Binding the RelE/ParE-like toxin of a bacterial toxin-antitoxin system poses a mixed chemical problem. The site combines aromatic side chains, which favor burial, with lysines and an arginine, which need water or polar partners. The binder is an antibody Fv. All structures and binding effects are computed, and none is measured.

Target: MPIQHKIYPEARRRMIDIWHYTDKKWGEQQADKYIRGIYNAIEKASESKYLWRKVEHEEIKGIFYIIYQYHHIFFRELSEGRLGVVNVLHSRMDIPSRLKESIE

Starting design: VH: QVQLQESGPGLVKPSETLSLTCTVSGGSISDYFWSWIRQPPGKGLEWIGYIHSDGSTNYNPSLKSRVTISVDTAKNQFSLNLNSVTAADTAVYYCARMNPSGFSGRPGEDGMDVWGQGTPVTVSS VL: DIVMTQSPLSLPVTPGEPASMSCRSSQSLLNYEGDNDLDWYLQKPGQSPQLLIYLASNRASGVSDRFSGSGSGTNFTLKISRVEAEDVGVYYCMQDLESPFTFGPGTKVDIK

Structure prediction before any mutation:
């Protein structure tokens, strides 16, 4: 069985928003494709730590990210090779502010 | 430089099928959305639908029962079929490239950034 | 469907003068990312439409800085700081927040 990664509440909310926006604008097939792409990117990150980029911020510790298309996927390392996905943010957003909200 | 050119018959008889092709040159059809838009004489613009290079489509509900849009990536073309035409379908037909935004964050301009020259189509006996 | 309206429908201008036109939507065009999914197009006489403004306020490549877009939610404005003869044509706003994408009826800009 594949490792079950944890999707934090704020990340789940953002992924739902991404799906609905994409569905309304581009249709269900494109929305499903993009969300599957995000999940695949999370799995690849869990298998390859060399892809990880570190969030450099005084108040945000132990958070890494990868980029899928134009969204940043933020996560922390959990036990047993699992990832805890804390948020998924578009590059134009105020990332430090939004990321702090998702950790709480 | 990406260029789009519509082609097809300019006269179509009522109840027949209107068929148009848009040829993309100076760039690849891959990873974009491709739209058809029409403009009846003296009127504004109406979006007909689009196709993504992967074949997925979305149509204006007002035309959905009669419209098919297809893509041929090997020929760098996409096409419009509109069935059972009437005089109300007389218009200039445009093809356009759509740059996606939001969820994909593709660099560059959003919206329909490249348009064909337009091809007039008359539906008449 | 999101209904788009524009005013005025006809806008006579004199070269060198400023011009301003409005676009309204039946629903907010503000997306979840904080952008407005509103574009402006110019159709010059005998030509196909061309993109002027995307995401309400960003000028498309090659568009003169005489053009500016503003607004949010349901109310949007396109301004031309100094009209030139080549600006004659019909200006359309369009929403691409959700399918079906819909255009406004256009504002026709003509020289007096």
């Amino acid at each position: 069985m594949p490792i079950q990664h944890k999707i934090y509440p704020e990340a789940r909310r953002r992924m739902i928003d991404i799906w609905h926006y994409t569905d309304k604008k581009w249709g269900e097939q494109q929305a499903d494709k993009y969300i599957r792409g995000i999940y695949n990117a999370i799995e690849k990150a869990s298998e390859s730590k060399y892809l990880w980029r570190k969030v450099e911020h005084e108040e945000i510790k132990g958070i890494f990210y990868i980029i899928y298309q134009y969204h940043h996927i933020f996560f922390r390392e959990l036990s047993e090779g699992r990832l805890g996905v804390v948020n998924v943010l578009h590059s134009r957003m105020d990332i430090p502010s939004r990321l702090k909200e998702s950790i709480e | 430089q990406v260029q789009l050119q519509e082609s097809g018959p300019g006269l179509v008889k009522p109840s027949e099928t209107l068929s148009l092709t848009c040829t993309v040159s100076g760039g690849s059809i891959s990873d974009y959305f491709w739209s058809w838009i029409r403009q009846p004489p003296g009127k504004g613009l109406e979006w007909i639908g689009y196709i993504h290079s992967d074949g997925s489509t979305n149509y204006n509900p007002s035309l959905k029962s009669r419209v098919t849009i297809s893509v041929d990536t090997a020929k760098n073309q996409f096409s419009l079929n509109l069935n059972s035409v009437t005089a109300a379908d007389t218009a200039v037909y445009y093809c356009a490239r759509m740059n996606p935004s939001g969820f994909s964050g593709r660099p560059g301009e959003d919206g329909m950034d490249v348009w064909g020259q337009g091809t007039p189509v008359t539906v008449s006996s | 469907d999101i209904v788009m309206t524009q005013s005025p429908l006809s806008l006579p201008v004199t070269p060198g003068e400023p011009a301003s036109m409005s676009c309204r939507s039946s629903q907010s065009l503000l997306n979840y990312e904080g952008d407005n999914d509103l574009d402006w197009y110019l159709q010059k006489p005998g030509q196909s439409p061309q993109l002027l403004i995307y995401l309400a306020s960003n000028r498309a490549s090659g568009v003169s800085d005489r053009f500016s877009g503003s607004g949010s939610g349901t109310n949007f404005t396109l301004k031309i700081s100094r009209v030139e003869a080549e600006d004659v044509g019909v200006y359309y706003c369009m929403q691409d927040l959700e399918s079906p994408f819909t255009f406004g009826p256009g504002t026709k800009v003509d020289i007096k």

Numbering is sequential along each chain. Binder residues are marked VH or VL, and unmarked residues belong to the target. Each mutant is built on and compared with the reference, the best design so far.

## Mutant 1

With VH p.Gly105Ile and VL p.Tyr32Arg, the predicted hold on the target is far looser than that of the reference. No reliable binding geometry emerges. In the reference, VH Gly105 only grazes Tyr70, whereas VL Tyr32 lies against helical Asp17, Ile18 and Tyr21. Losing that ring may be costly, although the two changes cannot be separated.

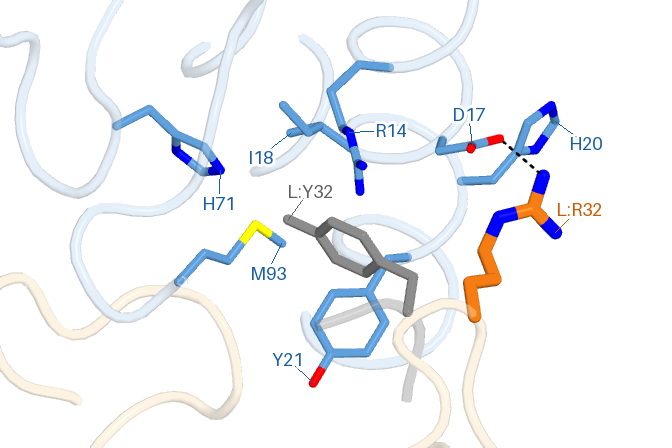
VL p.Tyr32Arg near Asp17, Ile18 and Tyr21, with the old side chain gray, the new one orange and target residues blue. Each close-up shows one of several predicted models, with close polar atoms joined by dashes; only those that persist from model to model count as bonds in the text.

## Mutant 2

Combining VH p.Ser101Gly and p.Gly105Tyr with VL p.Glu33Asp and p.Glu98Asn is expected to weaken binding greatly. Both VH positions start with little target contact, while VL Glu33 meets His90 and Met93 and VL Glu98 meets Lys24. Shorter side chains might not reach these partners, but the mutant cannot be placed confidently and the cause remains open.

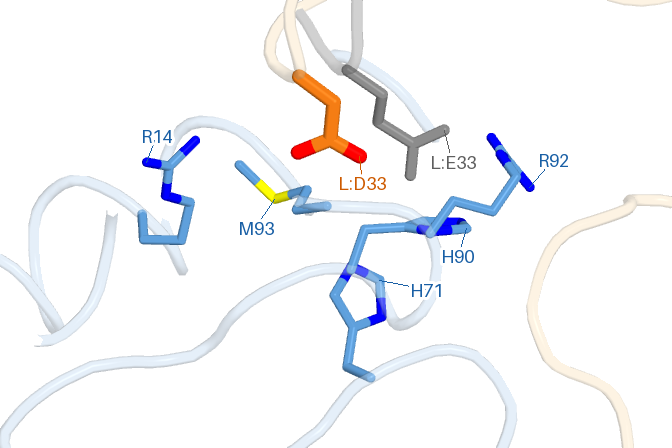
VL p.Glu33Asp near His90, Arg92 and Met93.

## Mutant 3

For VH p.Phe103Ile with VL p.Ser99Asp, predicted binding is worse than that of the reference. The original CDR-H3 ring rests on Thr22, Trp26 and Tyr34, and VL Ser99 forms a backbone hydrogen bond with Lys24. The mutant's placement is uncertain, so the fate of these contacts is unknown.

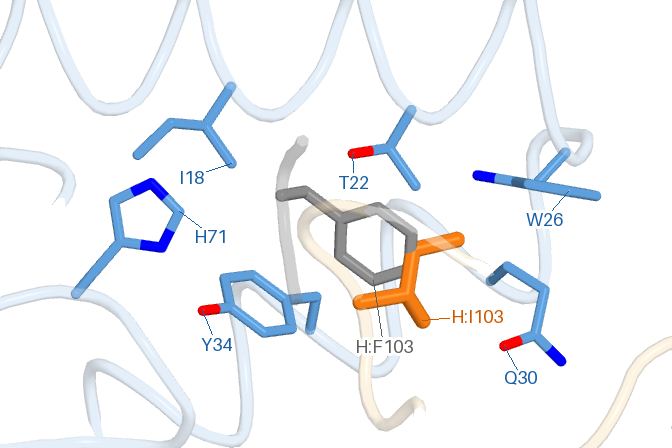
VH p.Phe103Ile, superimposed on the earlier design's pose, near Thr22, Trp26 and Tyr34.

## Mutant 4

VH p.Gly102Phe and VL p.Glu33Met give a firmer modelled hold. In CDR-H3, VH Gly102 scarcely reaches His90 and Arg92, but phenylalanine contacts Ile18, Tyr21, Tyr34, His71 and His90, apparently filling a largely aromatic recess between helix and strands. VL Met33 keeps His90 and Met93 and adds Tyr21 and Arg92. VH Asp110 also gains a salt bridge to Arg92. Greater nonpolar burial plausibly explains the joint gain, and both changes enter the reference.

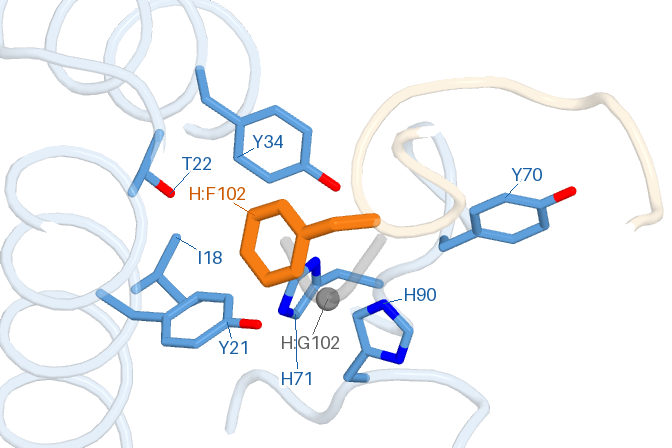
VH p.Gly102Phe among Ile18, Tyr21, Tyr34, His71 and His90.

## Mutant 5

VL p.Asp37Trp with p.Leu97Phe is predicted to weaken binding sharply. Tryptophan still touches Tyr21 and Lys25 but forfeits the aspartate's hydrogen bond to the former and salt bridge to the latter. VL Phe97 leaves Tyr21, and the VH Asp110 bridge to Arg92 disappears. Added bulk seems a poor substitute for polar pairing here.

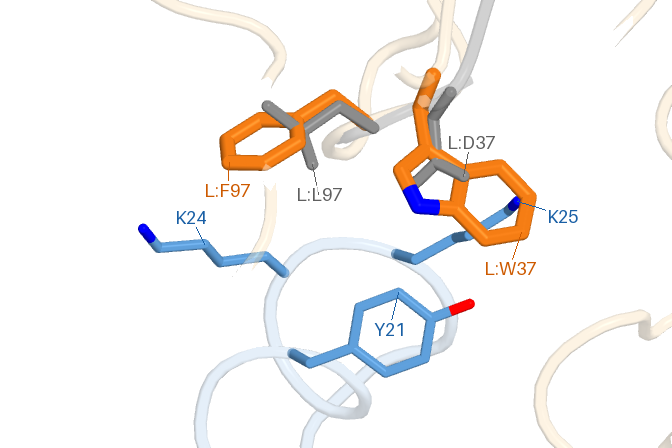
VL p.Asp37Trp and p.Leu97Phe beside Tyr21, Lys24 and Lys25.

## Mutant 6

For VH p.Ser101Phe, p.Phe103Leu and p.Asp110Glu with VL p.Asp96Ser, computed binding is about equal to that of the reference. VH Phe101 adds packing against Tyr70, His90 and Arg92, while VH Leu103 loses Gln30 but retains its other partners. Lys25 loses its salt bridge to VL Asp96 and gains one to VH Glu110. Gains and losses may cancel, and the reference stands.

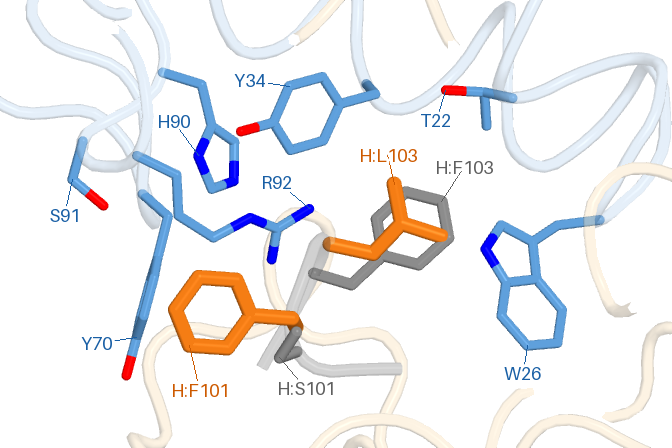
VH p.Phe103Leu and p.Ser101Phe with Trp26, Tyr34, Tyr70, His90 and Arg92.

## Mutant 7

VL p.Tyr32Thr and p.Leu55Pro leave the predicted hold far looser. Threonine reproduces neither the tyrosine's broad packing on the helix and Met93 nor its hydrogen bond to His71. VL Pro55 in CDR-L2 loses Arg92, and VH Phe103 loses Thr22 and Trp26. Together with mutant 1, this suggests that VL Tyr32 is an anchor, although it is never changed alone.

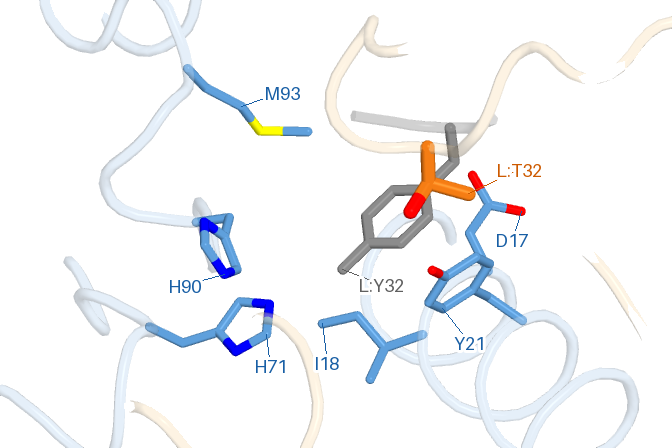
VL p.Tyr32Thr near Asp17, Ile18, Tyr21 and His71.

## Mutant 8

VH p.Phe103Met with VL p.Leu55Asn is expected to leave binding essentially unchanged. Methionine preserves the ring's contacts with Thr22, Trp26, Gln30 and Tyr34, so aromaticity appears unnecessary there. VL Asn55 only brushes Arg92, which also loses VL Met33, suggesting that this packing is dispensable. Neither change is kept.

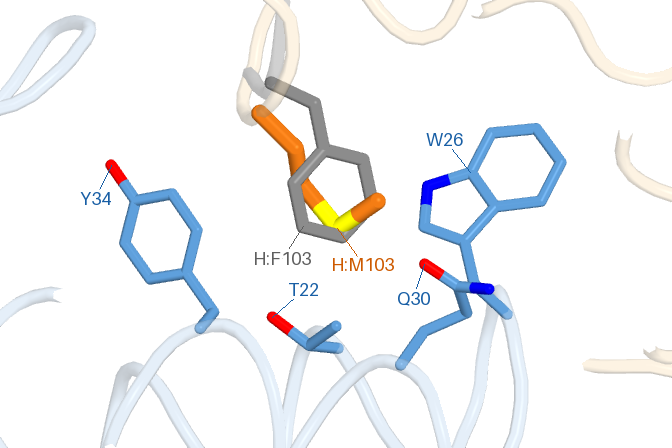
VH p.Phe103Met against Thr22, Trp26, Gln30 and Tyr34.

## Mutant 9

VH p.Phe102Leu with VL p.Ser99Asn is predicted to bind less well than the reference. Leucine retains Tyr21 and His90 but no longer reaches Ile18, Tyr34 or His71, and Arg92 loses several partners. VL Asn99 preserves the backbone bond to Lys24, so an underfilled recess is the more evident explanation.

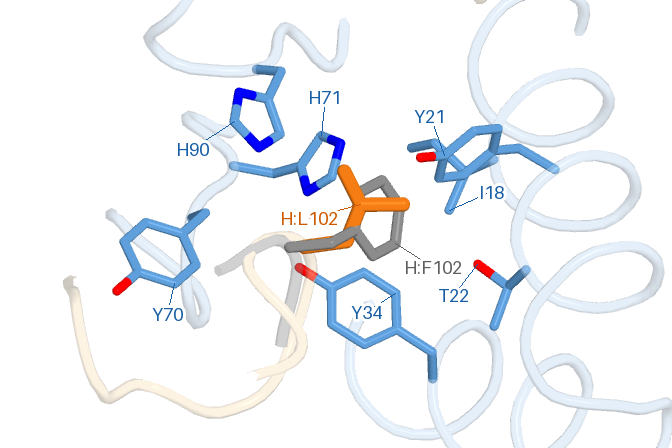
VH p.Phe102Leu among Ile18, Tyr21, Tyr34, His71 and His90.

## Mutant 10

With VH p.Phe102Ile and VL p.Phe101Asn, the computed hold is much looser. Isoleucine packs only against Tyr21, though its backbone bonds to His90. In CDR-L3, asparagine abandons the ring's contacts with Lys25 and Trp26. Two aromatic surfaces are lost together, and their separate costs are unresolved.

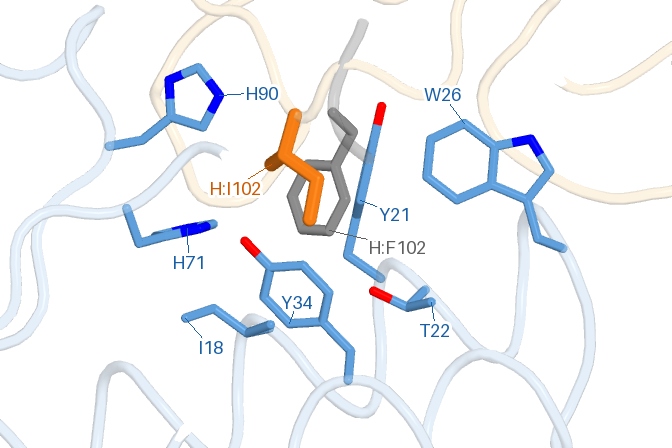
VH p.Phe102Ile near Tyr21, Tyr34 and His90.

## Mutant 11

VH p.Phe103Leu with VL p.Leu97Lys is predicted to leave binding about the same. VH Leu103 gives up Thr22 and Gln30 but keeps Trp26 and Tyr34, which may be the partners that matter. VL Lys97 makes only glancing contact where leucine packs against Tyr21, implying a secondary role for that position. The reference stands.

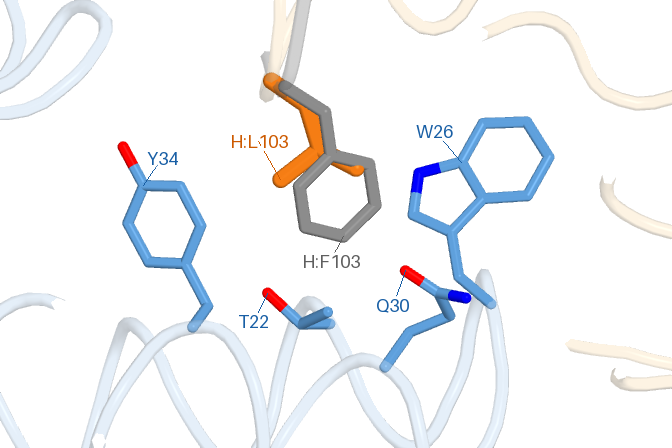
VH p.Phe103Leu near Thr22, Trp26, Gln30 and Tyr34.

## Mutant 12

For VH p.Phe103Leu, p.Gly105Arg and p.Arg106Leu with VL p.Ser99Ala, predicted binding is better than that of the reference. Unlike glycine, VH Arg105 lies along Tyr70 and hydrogen-bonds to the Gln69 backbone, while VH Leu106 gives up a backbone bond to Tyr70. VH Leu103 still covers Trp26 and Tyr34, and VL Ala99 keeps the Lys24 backbone bond. Salt bridges from VH Asp54 to Lys33 and VL Asp37 to Lys25 are lost. Arginine's long stem and polar tip may suit this loop, but its contribution is not isolated. All four changes are carried forward.

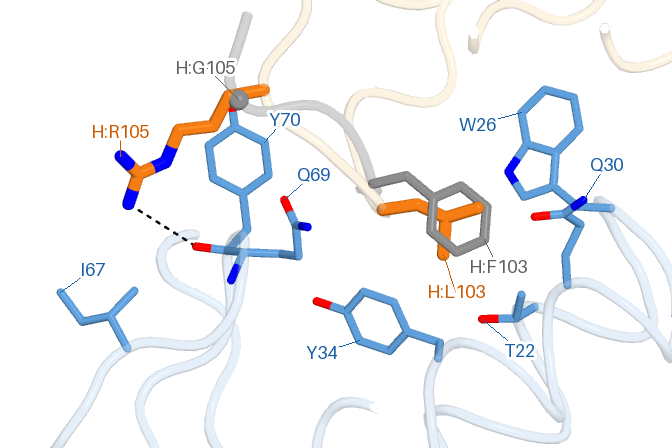
VH p.Phe103Leu and p.Gly105Arg with Trp26, Tyr34, Gln69 and Tyr70.

## Mutant 13

VH p.Phe33Leu and p.Ser101Gly make the modelled hold far looser. In CDR-H1, leucine keeps Trp26 but loses the ring's contact with Gln30. VH Met98 also loses Trp26, and VH Arg105 no longer packs against Tyr70. Because VH position 101 makes little contact either way, poorer packing around Trp26 is a plausible cause.

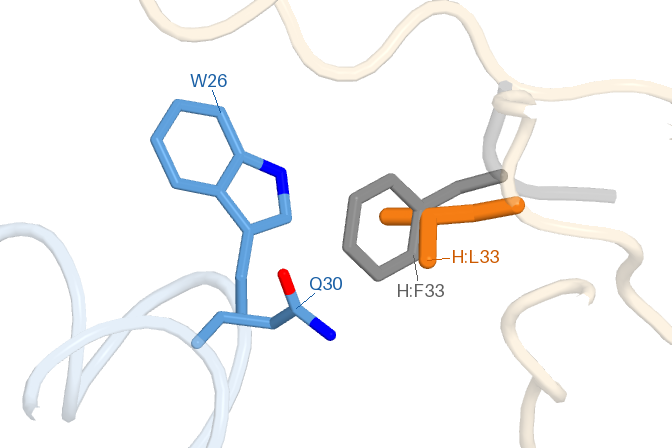
VH p.Phe33Leu beside Trp26 and Gln30.

## Mutant 14

VH p.Ser101Gly with VL p.Asp35Ser is expected to strengthen binding. Glycine, like the serine it replaces, only grazes Tyr70, and VL Ser35 surrenders a salt bridge to Arg92, so the local contacts do not explain the gain. Elsewhere, VH Phe102 picks up Tyr34 and Tyr70 and VL Phe101 regains Trp26, while some other contacts lapse. Both changes are kept. The shared glycine change points to VH p.Phe33Leu as the likelier liability in mutant 13.

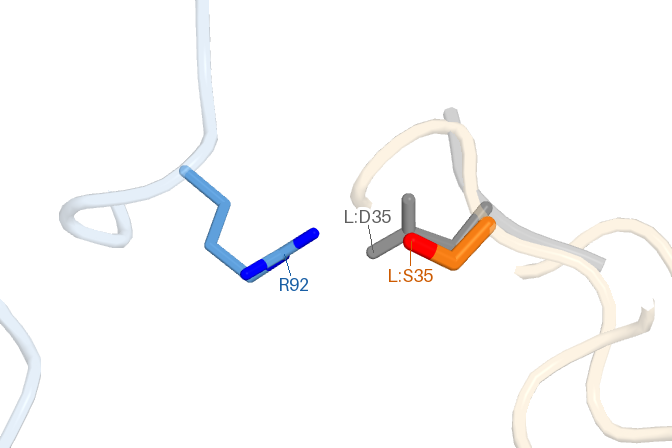
VL p.Asp35Ser beside Arg92.

## Final design

Mutant 14 is the best design overall, with a confidently modelled interface and far better predicted binding than the start. It carries VH p.Ser101Gly, p.Gly102Phe, p.Phe103Leu, p.Gly105Arg and p.Arg106Leu, and VL p.Glu33Met, p.Asp35Ser and p.Ser99Ala.

Final sequence: VH: QVQLQESGPGLVKPSETLSLTCTVSGGSISDYFWSWIRQPPGKGLEWIGYIHSDGSTNYNPSLKSRVTISVDTAKNQFSLNLNSVTAADTAVYYCARMNPGFLSRLPGEDGMDVWGQGTPVTVSS VL: DIVMTQSPLSLPVTPGEPASMSCRSSQSLLNYMGSNDLDWYLQKPGQSPQLLIYLASNRASGVSDRFSGSGSGTNFTLKISRVEAEDVGVYYCMQDLEAPFTFGPGTKVDIK

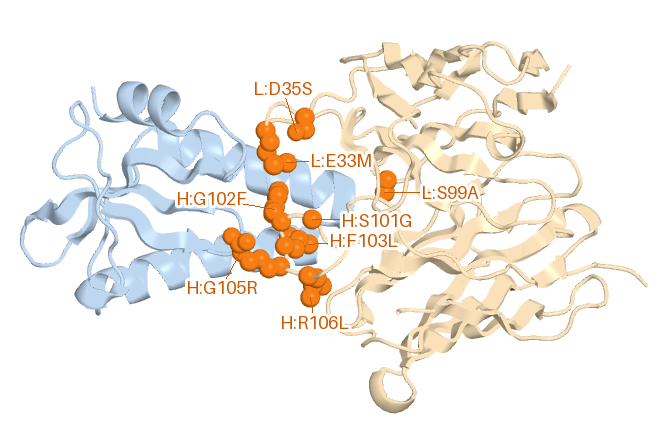
The final complex, with the target pale blue, the binder pale orange and side chains that differ from the start as orange spheres.

## What the predictions favor

Although every mutant combines changes, the predictions consistently favor aromatic coverage of the target's rings. They support phenylalanine at VH 102 between Tyr21, Tyr34 and the histidines, tyrosine at VL 32 along the helix, and phenylalanines at VH 33 and VL 101 around Trp26. VH 103 needs only a suitable hydrophobe, with leucine, methionine and phenylalanine all accepted. Methionine at VL 33 and arginine at VH 105 accompany predicted gains.

The preferred polar contacts include hydrogen bonds from VL Asp37 to Tyr21, from VH Tyr50 to the Lys25 and Trp26 backbone, and from the VL 99 backbone to Lys24. Individual salt bridges to Lys33 and Arg92 appear expendable. The predictions argue against replacing the four anchoring rings with smaller or charged residues, and against placing bulky aromatics together at VL 37 and VL 97.